The site considered here on glycine cleavage system protein H posed a problem of mixed chemistry. Its valines lay among acidic side chains and a lysine, largely on loops and strands, so a binder had to cover nonpolar surface while accommodating charges of both signs. All structures and binding effects described here were predicted by computation, and none was measured.

The target sequence was: MQTTNAIADDRIYLPTHQWLQPEGEGLWRMGITPFAAEQLGDVVFVELPDREVRVNEDETLFVVESVKTASDVPAPVDLEVLDVNRALHDHPEWLNEAPLHHWIVLFRAEKPIDPEKCLTAETYAQRIAAER

The starting design was a 93-residue minibinder: SLEEKLEKALKQEGKKEKENPKELFKQFIRLMKFLVMKRDKLKDKSEEDLKKMAEENGLDFEYFKVTVELVLKKSKEEAEEEIKKYEEELAQQ

Computed backbone of the complex, before any changes:
């Protein structure tokens, strides 16, 4: 049983290794996947955006710094940041321990997210299995 | 001395990756942050455990080990203050 790499089926996934959980009315919670956390290594800092900031598609939405590297996470769509998980300033290691449990940004999408970016849990699992 | 050991280990780490000094300094700051976060758990780690930790993060073992020694020599608050100072130095480059 692959308990450490379990992928929740209540959300969609992006090819860039984030998950998106819908909150209704164009609202989404975003976090990183267990695969992303594994590839980053030990997370030491999360650079969060300010609330009420607008970010264009593909521009940097937040940055995750690990011992190995810094990873810029792009906005999946033109969006407005509504809230950020500030606990991650004090506990960045939670992204390694339980990445599916800890959202990073809550945002309002200004348009539907490109369906070609939206992967089911099953499709995402197949994709990361092929990358290993 | 510990400072001399660190200087040698950093030089070795830089050659391994062929990175410029600024990128090596950024990596060092990230490593310091990590070790401060894990400070209480580091005190009882065996040399084998430290070697595994270094490998998991793609780091030279002597560099990692010397940096652990540096962090453990200080209080948590002292190490955090040094990190802040390093970040200020980086911002001036």
């Amino acid at each position: 049983m692959q308990t450490t790499n379990a992928i929740a089926d209540d959300r969609i996934y992006l090819p860039t290794h984030q998950w998106l959980q819908p909150e209704g009315e164009g609202l989404w919670r975003m976090g990183i996947t267990p695969f992303a956390a594994e590839q980053l290594g030990d997370v030491v800092f999360v650079e969060l955006p300010d609330r009420e900031v607008r970010v264009n598609e593909d521009e940097t939405l937040f940055v995750v710094e690990s011992v190995k590297t810094a990873s810029d996470v792009p906005a999946p769509v033109d969006l407005e940041v509504l809230d950020v998980n500030r606990a991650l300033h004090d506990h960045p290691e939670w992204l390694n321990e339980a990445p599916l449990h800890h959202w990073i940004v809550l945002f309002r999408a200004e348009k539907p997210i490109d369906p070609e970016k939206c992967l089911t849990a099953e499709t995402y699992a197949q994709r990361i299995a092929a990358e290993r | 001395s510990l400072e001399e050991k660190l200087e040698k280990a950093l030089k070795q780490e830089g050659k391994k990756e062929k990175e410029n000094p600024k990128e090596l300094f950024k990596q060092f700051i990230r490593l310091m942050k990590f070790l401060v976060m894990k400070r209480d758990k580091l005190k009882d780690k065996s040399e084998e455990d430290l070697k595994k930790m270094a490998e998991e993060n793609g780091l030279d073992f002597e560099y990692f080990k010397v940096t652990v020694e540096l962090v453990l020599k200080k209080s948590k608050e002292e190490a955090e203050e040094e990190i802040k100072k390093y970040e200020e130095e980086l911002a001036q480059q």

The binder's second helix supplied most of the initial interface, through Arg30, Lys33, Phe34 and Met37, all of which touched target Val44. Asn57 contributed from the third helix. Each mutant was built from, and compared with, the best design so far, termed the incumbent.

The first mutant combined Asn57→Asp and Gly58→Glu. Asn57 had hydrogen-bonded to target Asp42 and rested against Val67, while Gly58, in a loop, had no steady contact. With these mutations made, binding was predicted to be better, and both were carried forward. Glu58 formed a salt bridge with target Lys68, which plausibly outweighed the cost of placing Asp57 near the like charge of Asp42.

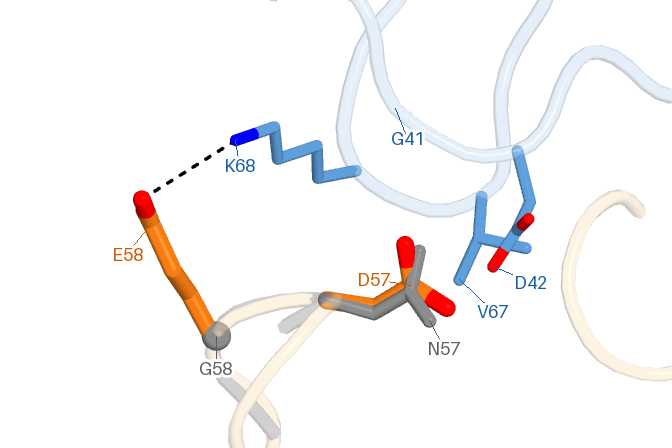
Asn57→Asp and Gly58→Glu near target Asp42, Val67 and Lys68, with old side chains gray, new ones orange and target residues blue. The close-ups each come from a single predicted structure, whose polar contacts are dashed; a bond that most other predictions lack is treated as absent in the text.

Phe34→Tyr, Met37→Gln and Glu56→Gly followed. Phe34 had covered target Asp42, Val44 and Val67, Met37 had lain against Val44, Pro92 and Glu93, and Glu56 had grazed Lys68. Under these mutations, the modelled interface became weaker. Tyr34 hydrogen-bonded to target Asp42 and Gln37 to the Val44 backbone, but these bonds apparently did not repay the loss of methionine's packing.

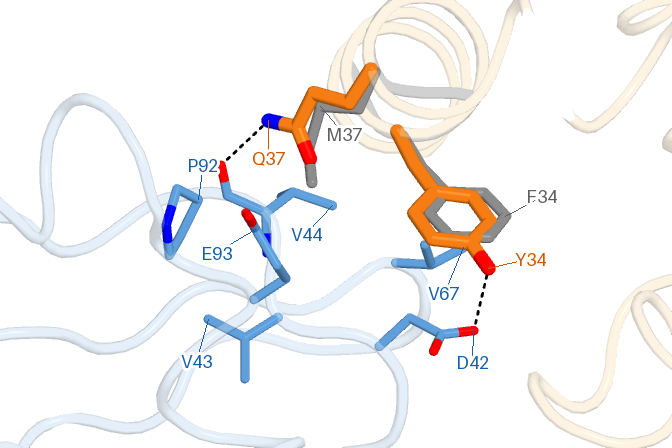
Phe34→Tyr and Met37→Gln beside target Asp42, Val44, Pro92 and Glu93.

Arg30→Tyr, Phe34→Asn and Leu59→Asp were examined next. Arg30 had hydrogen-bonded to the target backbone at Ser66 and Val67, while Phe34 and the loop residue Leu59 both touched Val67. Predicted binding was greatly diminished, and no reliable binding geometry emerged. Removing the arginine while surrounding a valine with polar groups probably undermined both hydrogen bonding and packing.

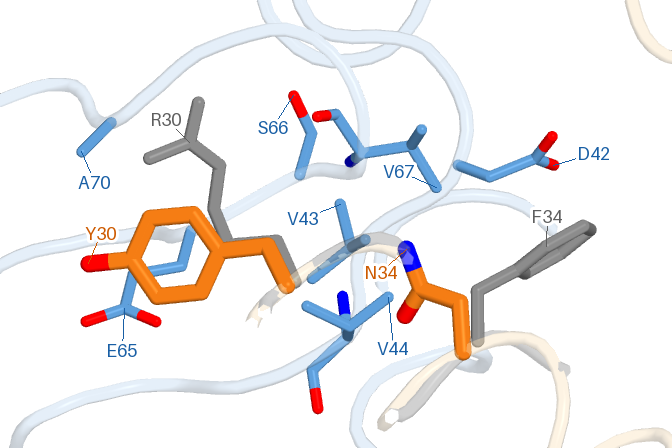
Arg30→Tyr and Phe34→Asn, overlaid on the incumbent's pose, near target Val44, Ser66 and Val67.

Leu31→Lys and Asp57→Phe replaced a leucine that brushed target Val67 and an aspartate lying against Asp42 and Val67. When it came to this pair, computed binding got much worse. The binder could not be placed with confidence, so contacts offered no explanation, although a new charge near the valine or excess bulk at position 57 could have been responsible.

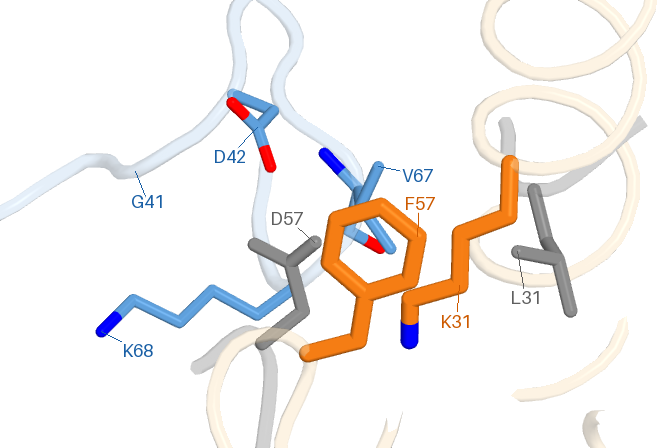
Asp57→Phe and Leu31→Lys, overlaid on the incumbent's pose, near target Asp42 and Val67.

Arg30→Thr, Lys33→Phe and Met37→Val altered residues that all touched target Val44, with Lys33 also forming a salt bridge to Glu65. The essential prediction for this mutant was a far weaker interaction. No dependable complex was obtained. Short, branched threonine and valine probably lacked the reach of the originals, and phenylalanine could not pair with a charge.

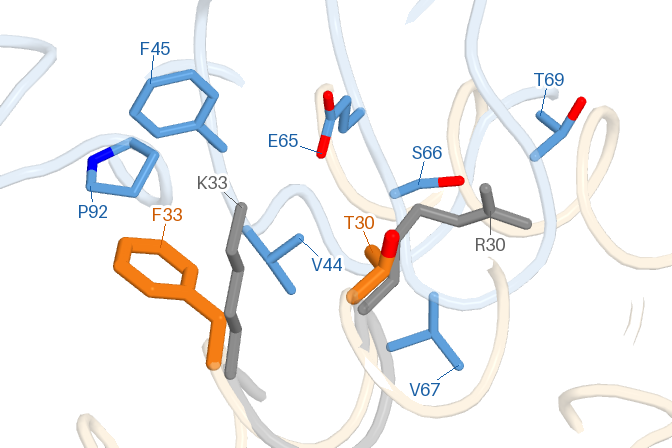
Arg30→Thr and Lys33→Phe, overlaid on the incumbent's pose, near target Val44 and Glu65.

Gln27→Ser and Asp57→Ile changed a glutamine at the margin of target Val67 and the aspartate beside Asp42. With both made, binding was expected to be poorer. Ile57 settled against target Val67 and Lys68, but binder Arg30 lost its packing against Val44 and Ser66 and its bond to the Val67 backbone. Relieving the like-charge contact seemed insufficient compensation.

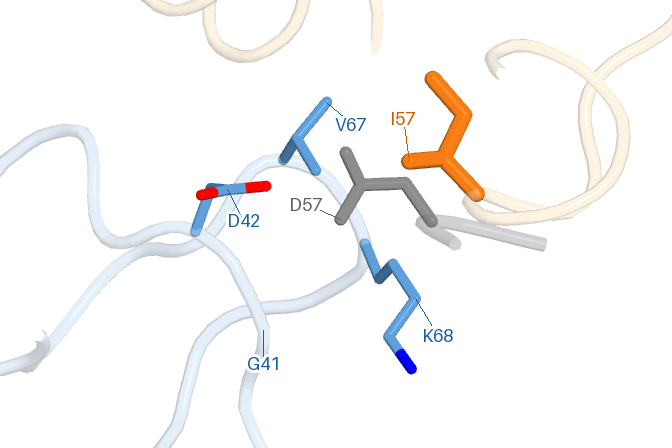
Asp57→Ile beside target Asp42, Val67 and Lys68.

Arg30→Glu, Asp57→Gly and Glu58→Phe replaced the binder's partners for the target backbone, Asp42 and Lys68, respectively. Under this combination, the predicted interface became far weaker, with no trustworthy arrangement of the chains. Glutamate could not donate arginine's hydrogen bonds, nor phenylalanine keep the salt bridge, and either loss may have mattered.

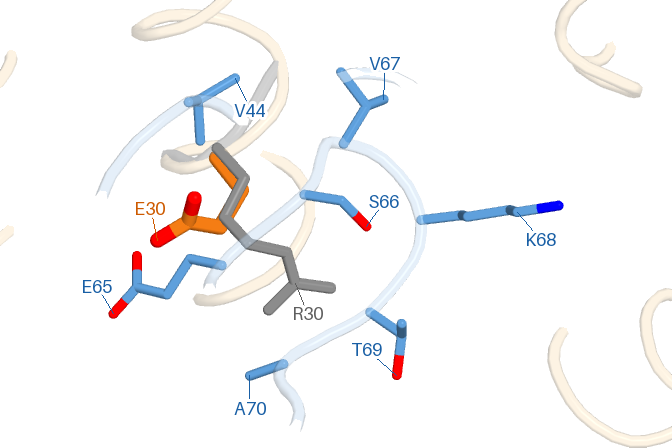
Arg30→Glu, overlaid on the incumbent's pose, near target Glu65, Ser66 and Val67.

Phe34→Leu, Leu50→Tyr and Glu56→Lys were examined together. Phe34 had covered target Asp42, Val44 and Val67; on the third helix, Leu50 had no lasting contact and Glu56 only skimmed target Lys68. Predicted binding was greatly enhanced, and this mutant became the incumbent. Leu34 kept the same partners, Tyr50 stayed off the target, and Lys56 lay against target Gly41 and Asp42, forming a salt bridge with the latter. That bridge was a likely contributor, perhaps also offsetting the charge of binder Asp57, although no mutation was tested alone.

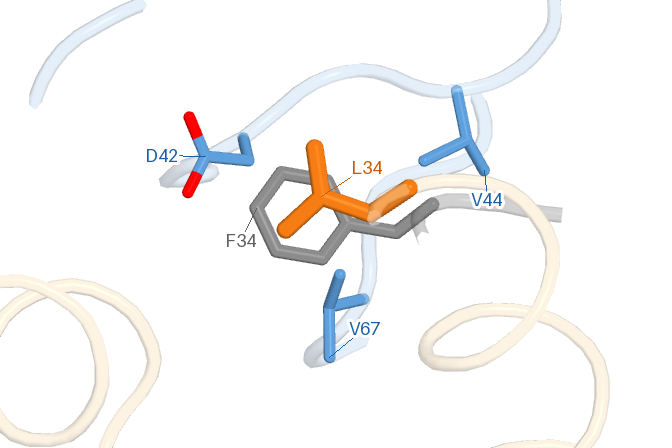
Phe34→Leu beside target Asp42, Val44 and Val67.

Met37→Tyr, Asp57→Ser and Leu59→Trp came next. Met37 had spanned target Val44, Pro92 and Glu93, Asp57 by now hydrogen-bonded to the Asp42 backbone, and Leu59 touched Val67. As for binding, the prediction got much worse, and the binder's position was uncertain. The large aromatic rings may not have fitted spaces suited to slimmer side chains.

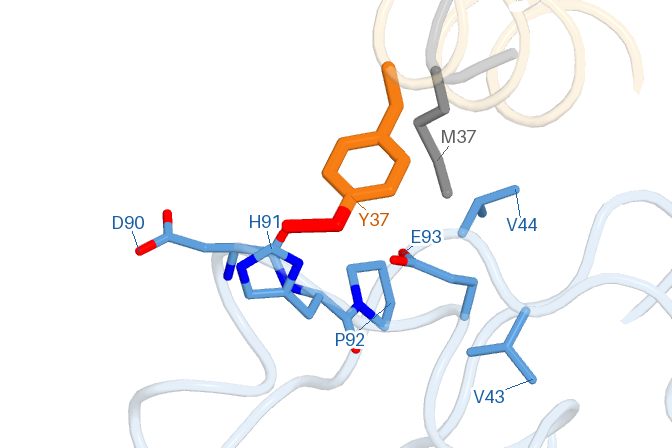
Met37→Tyr near target Val44, Pro92 and Glu93.

Leu34→His, Met37→Phe and Leu59→Ile altered the nonpolar cover over target Val44 and Val67. The main finding was that they greatly weakened the modelled interaction. His34 added a hydrogen bond to target Asp42 and Ile59 retained Val67, but Phe37 touched only Glu93, and binder Lys56 lost Gly41. Poorer packing at position 37 was one plausible cause.

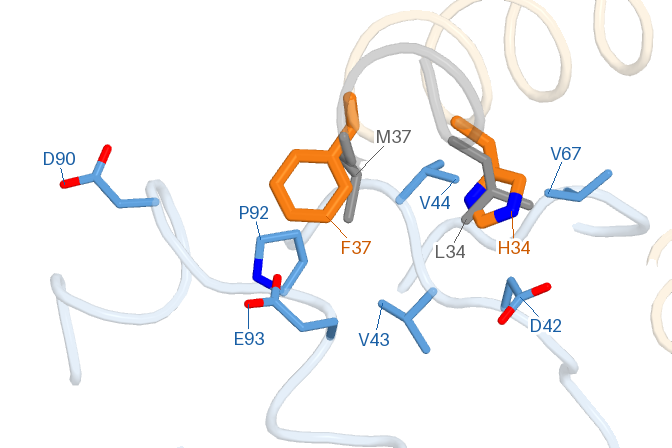
Leu34→His and Met37→Phe beside target Asp42, Val44, Pro92 and Glu93.

Phe25→Lys and Asp57→Val changed a second-helix residue without steady target contact and the aspartate bonded to the target's Asp42 backbone. With these in place, binding was predicted to be far poorer. Val57 touched only target Val67, and binder Lys56 lost its packing against Gly41 and Asp42, suggesting that the aspartate had helped seat its neighbour. Lys25 remained off the target but may have disturbed the binder's fold.

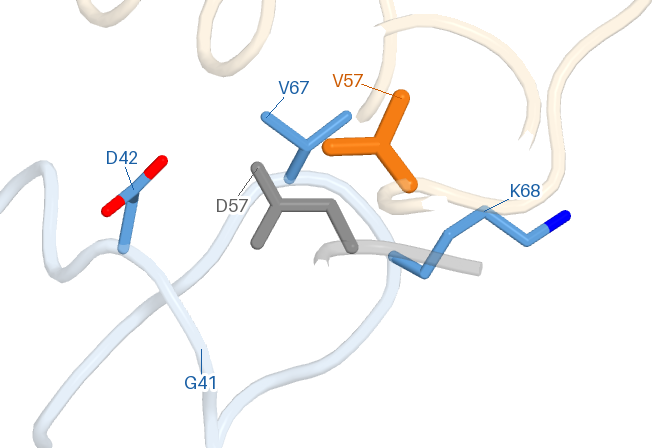
Asp57→Val beside target Gly41, Asp42 and Val67.

Leu34→Ser, Lys56→Ala and Leu59→Ile replaced the leucines on target Val67 and the lysine paired with Asp42. Under these mutations, the computed interface became much weaker. Ser34 made only glancing contacts, Ala56 merely brushed target Lys68, and Ile59 kept Val67. Binder Lys38 took up a salt bridge with Asp42, which apparently could not make good the lost packing.

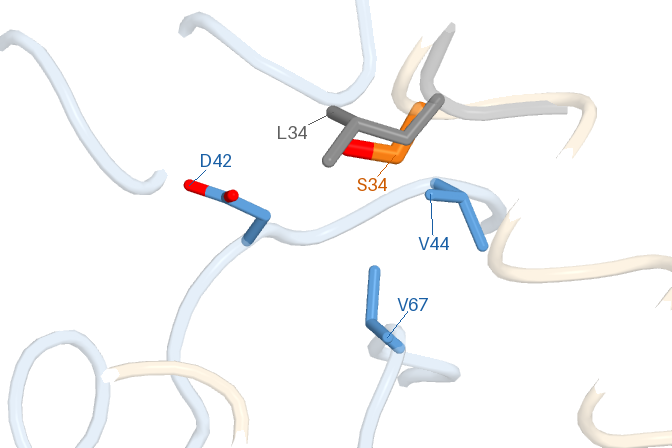
Leu34→Ser beside target Asp42, Val44 and Val67.

Arg30→Lys, Asp57→Glu and Glu58→Tyr were then examined. Arg30 had bonded to the target backbone from Ser66 to Lys68 and touched Thr69, while Asp57 engaged Asp42 and Glu58 paired with Lys68. Predicted binding was sharply diminished. Lys30 gained a salt bridge to target Glu65 but lost Thr69 and the Lys68 backbone, Glu57 left Val67, and Tyr58 traded its salt bridge for hydrogen bonds to target Gln39 and Lys68. Binder Glu13 and Glu17 paired with Lys68 instead, and Met37 lost target Glu93. Preserving charge at positions 30 and 57 thus seemed no guarantee of preserving fit.

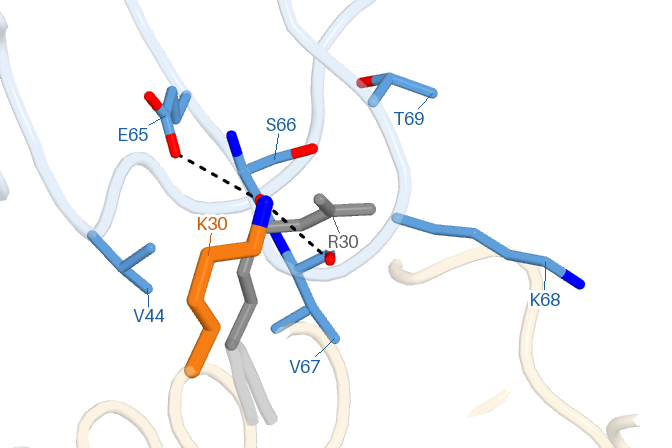
Arg30→Lys beside target Glu65, Ser66, Val67, Lys68 and Thr69.

Gln27→Tyr, Lys33→Val and Lys56→Tyr affected residues that, respectively, rested on target Val67, grazed Val44 and paired with Asp42. When it came to this set, modelled binding got far worse. No credible complex resulted, leaving the removal of the Asp42 salt bridge as only one possible explanation.

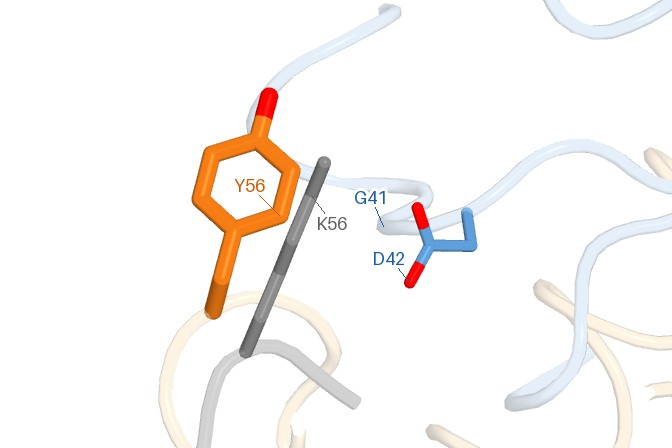
Lys56→Tyr, overlaid on the incumbent's pose, near target Gly41 and Asp42.

Arg30→Tyr and Glu58→Asp revisited the binder's hydrogen bonds to the target backbone and its salt bridge to Lys68. The point to note was that they weakened the predicted interaction. Tyr30 bonded to target Glu65 instead of the backbone, Asp58 touched Lys68 without a salt bridge, and binder Met37 lost Val44, Pro92 and Glu93. The ring may have displaced the helix, and aspartate was perhaps too short to pair well.

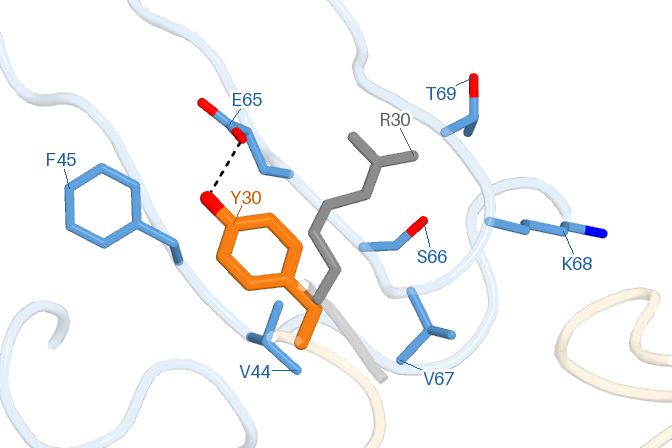
Arg30→Tyr beside target Val44, Glu65 and Val67.

Glu13→Gln and Glu17→Gln on the first helix were combined with Arg39→Tyr on the second, none of the old residues having steady target contact. With these mutations made, binding was predicted to be better, and all were retained. The new residues also stayed off the target, so contacts did not explain the gain. Removing negative charge from a binder facing an acidic site might have helped indirectly.

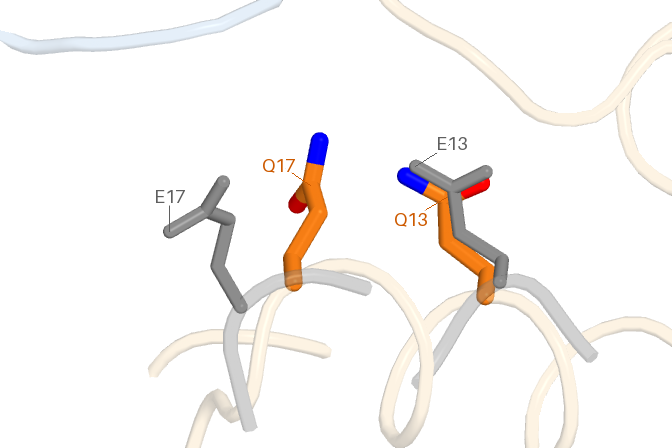
Glu13→Gln and Glu17→Gln, with no target residue close enough to be drawn.

This mutant was the best design overall, with a confidently modelled interface and far better predicted binding than the start. It carried Glu13→Gln, Glu17→Gln, Phe34→Leu, Arg39→Tyr, Leu50→Tyr, Glu56→Lys, Asn57→Asp and Gly58→Glu.

Its sequence was: SLEEKLEKALKQQGKKQKENPKELFKQFIRLMKLLVMKYDKLKDKSEEDYKKMAEKDELDFEYFKVTVELVLKKSKEEAEEEIKKYEEELAQQ

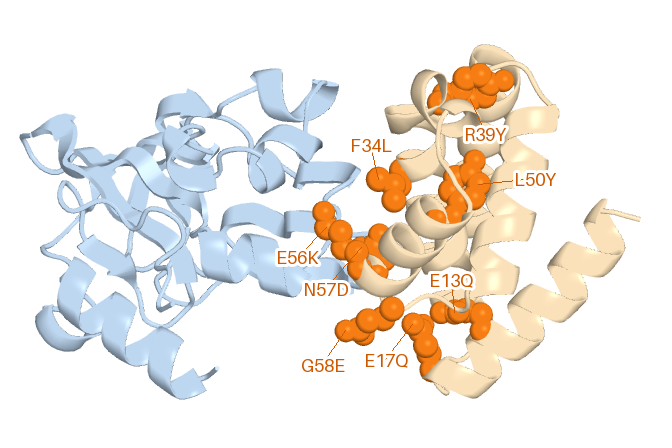
The whole final complex, with the target pale blue, the binder pale orange and side chains that differ from the start as orange spheres.

Because mutations always came in groups, preferences at single positions remained inferences. The predictions favored arginine at binder position 30, bonding to the target backbone at Ser66 and Val67, and moderately sized nonpolar side chains around it: Leu34 over target Val44 and Val67, Met37 reaching Val44, Pro92 and Glu93, and Leu59 against Val67. Beside this patch they favored complementary charges, Lys56 for target Asp42 and Glu58 for target Lys68, with Asp57 between them bonding to the Asp42 backbone despite its like charge. They disfavored mutants that replaced the arginine, put small or polar residues at position 34, shortened or enlarged the methionine, made position 57 hydrophobic, or broke either salt bridge.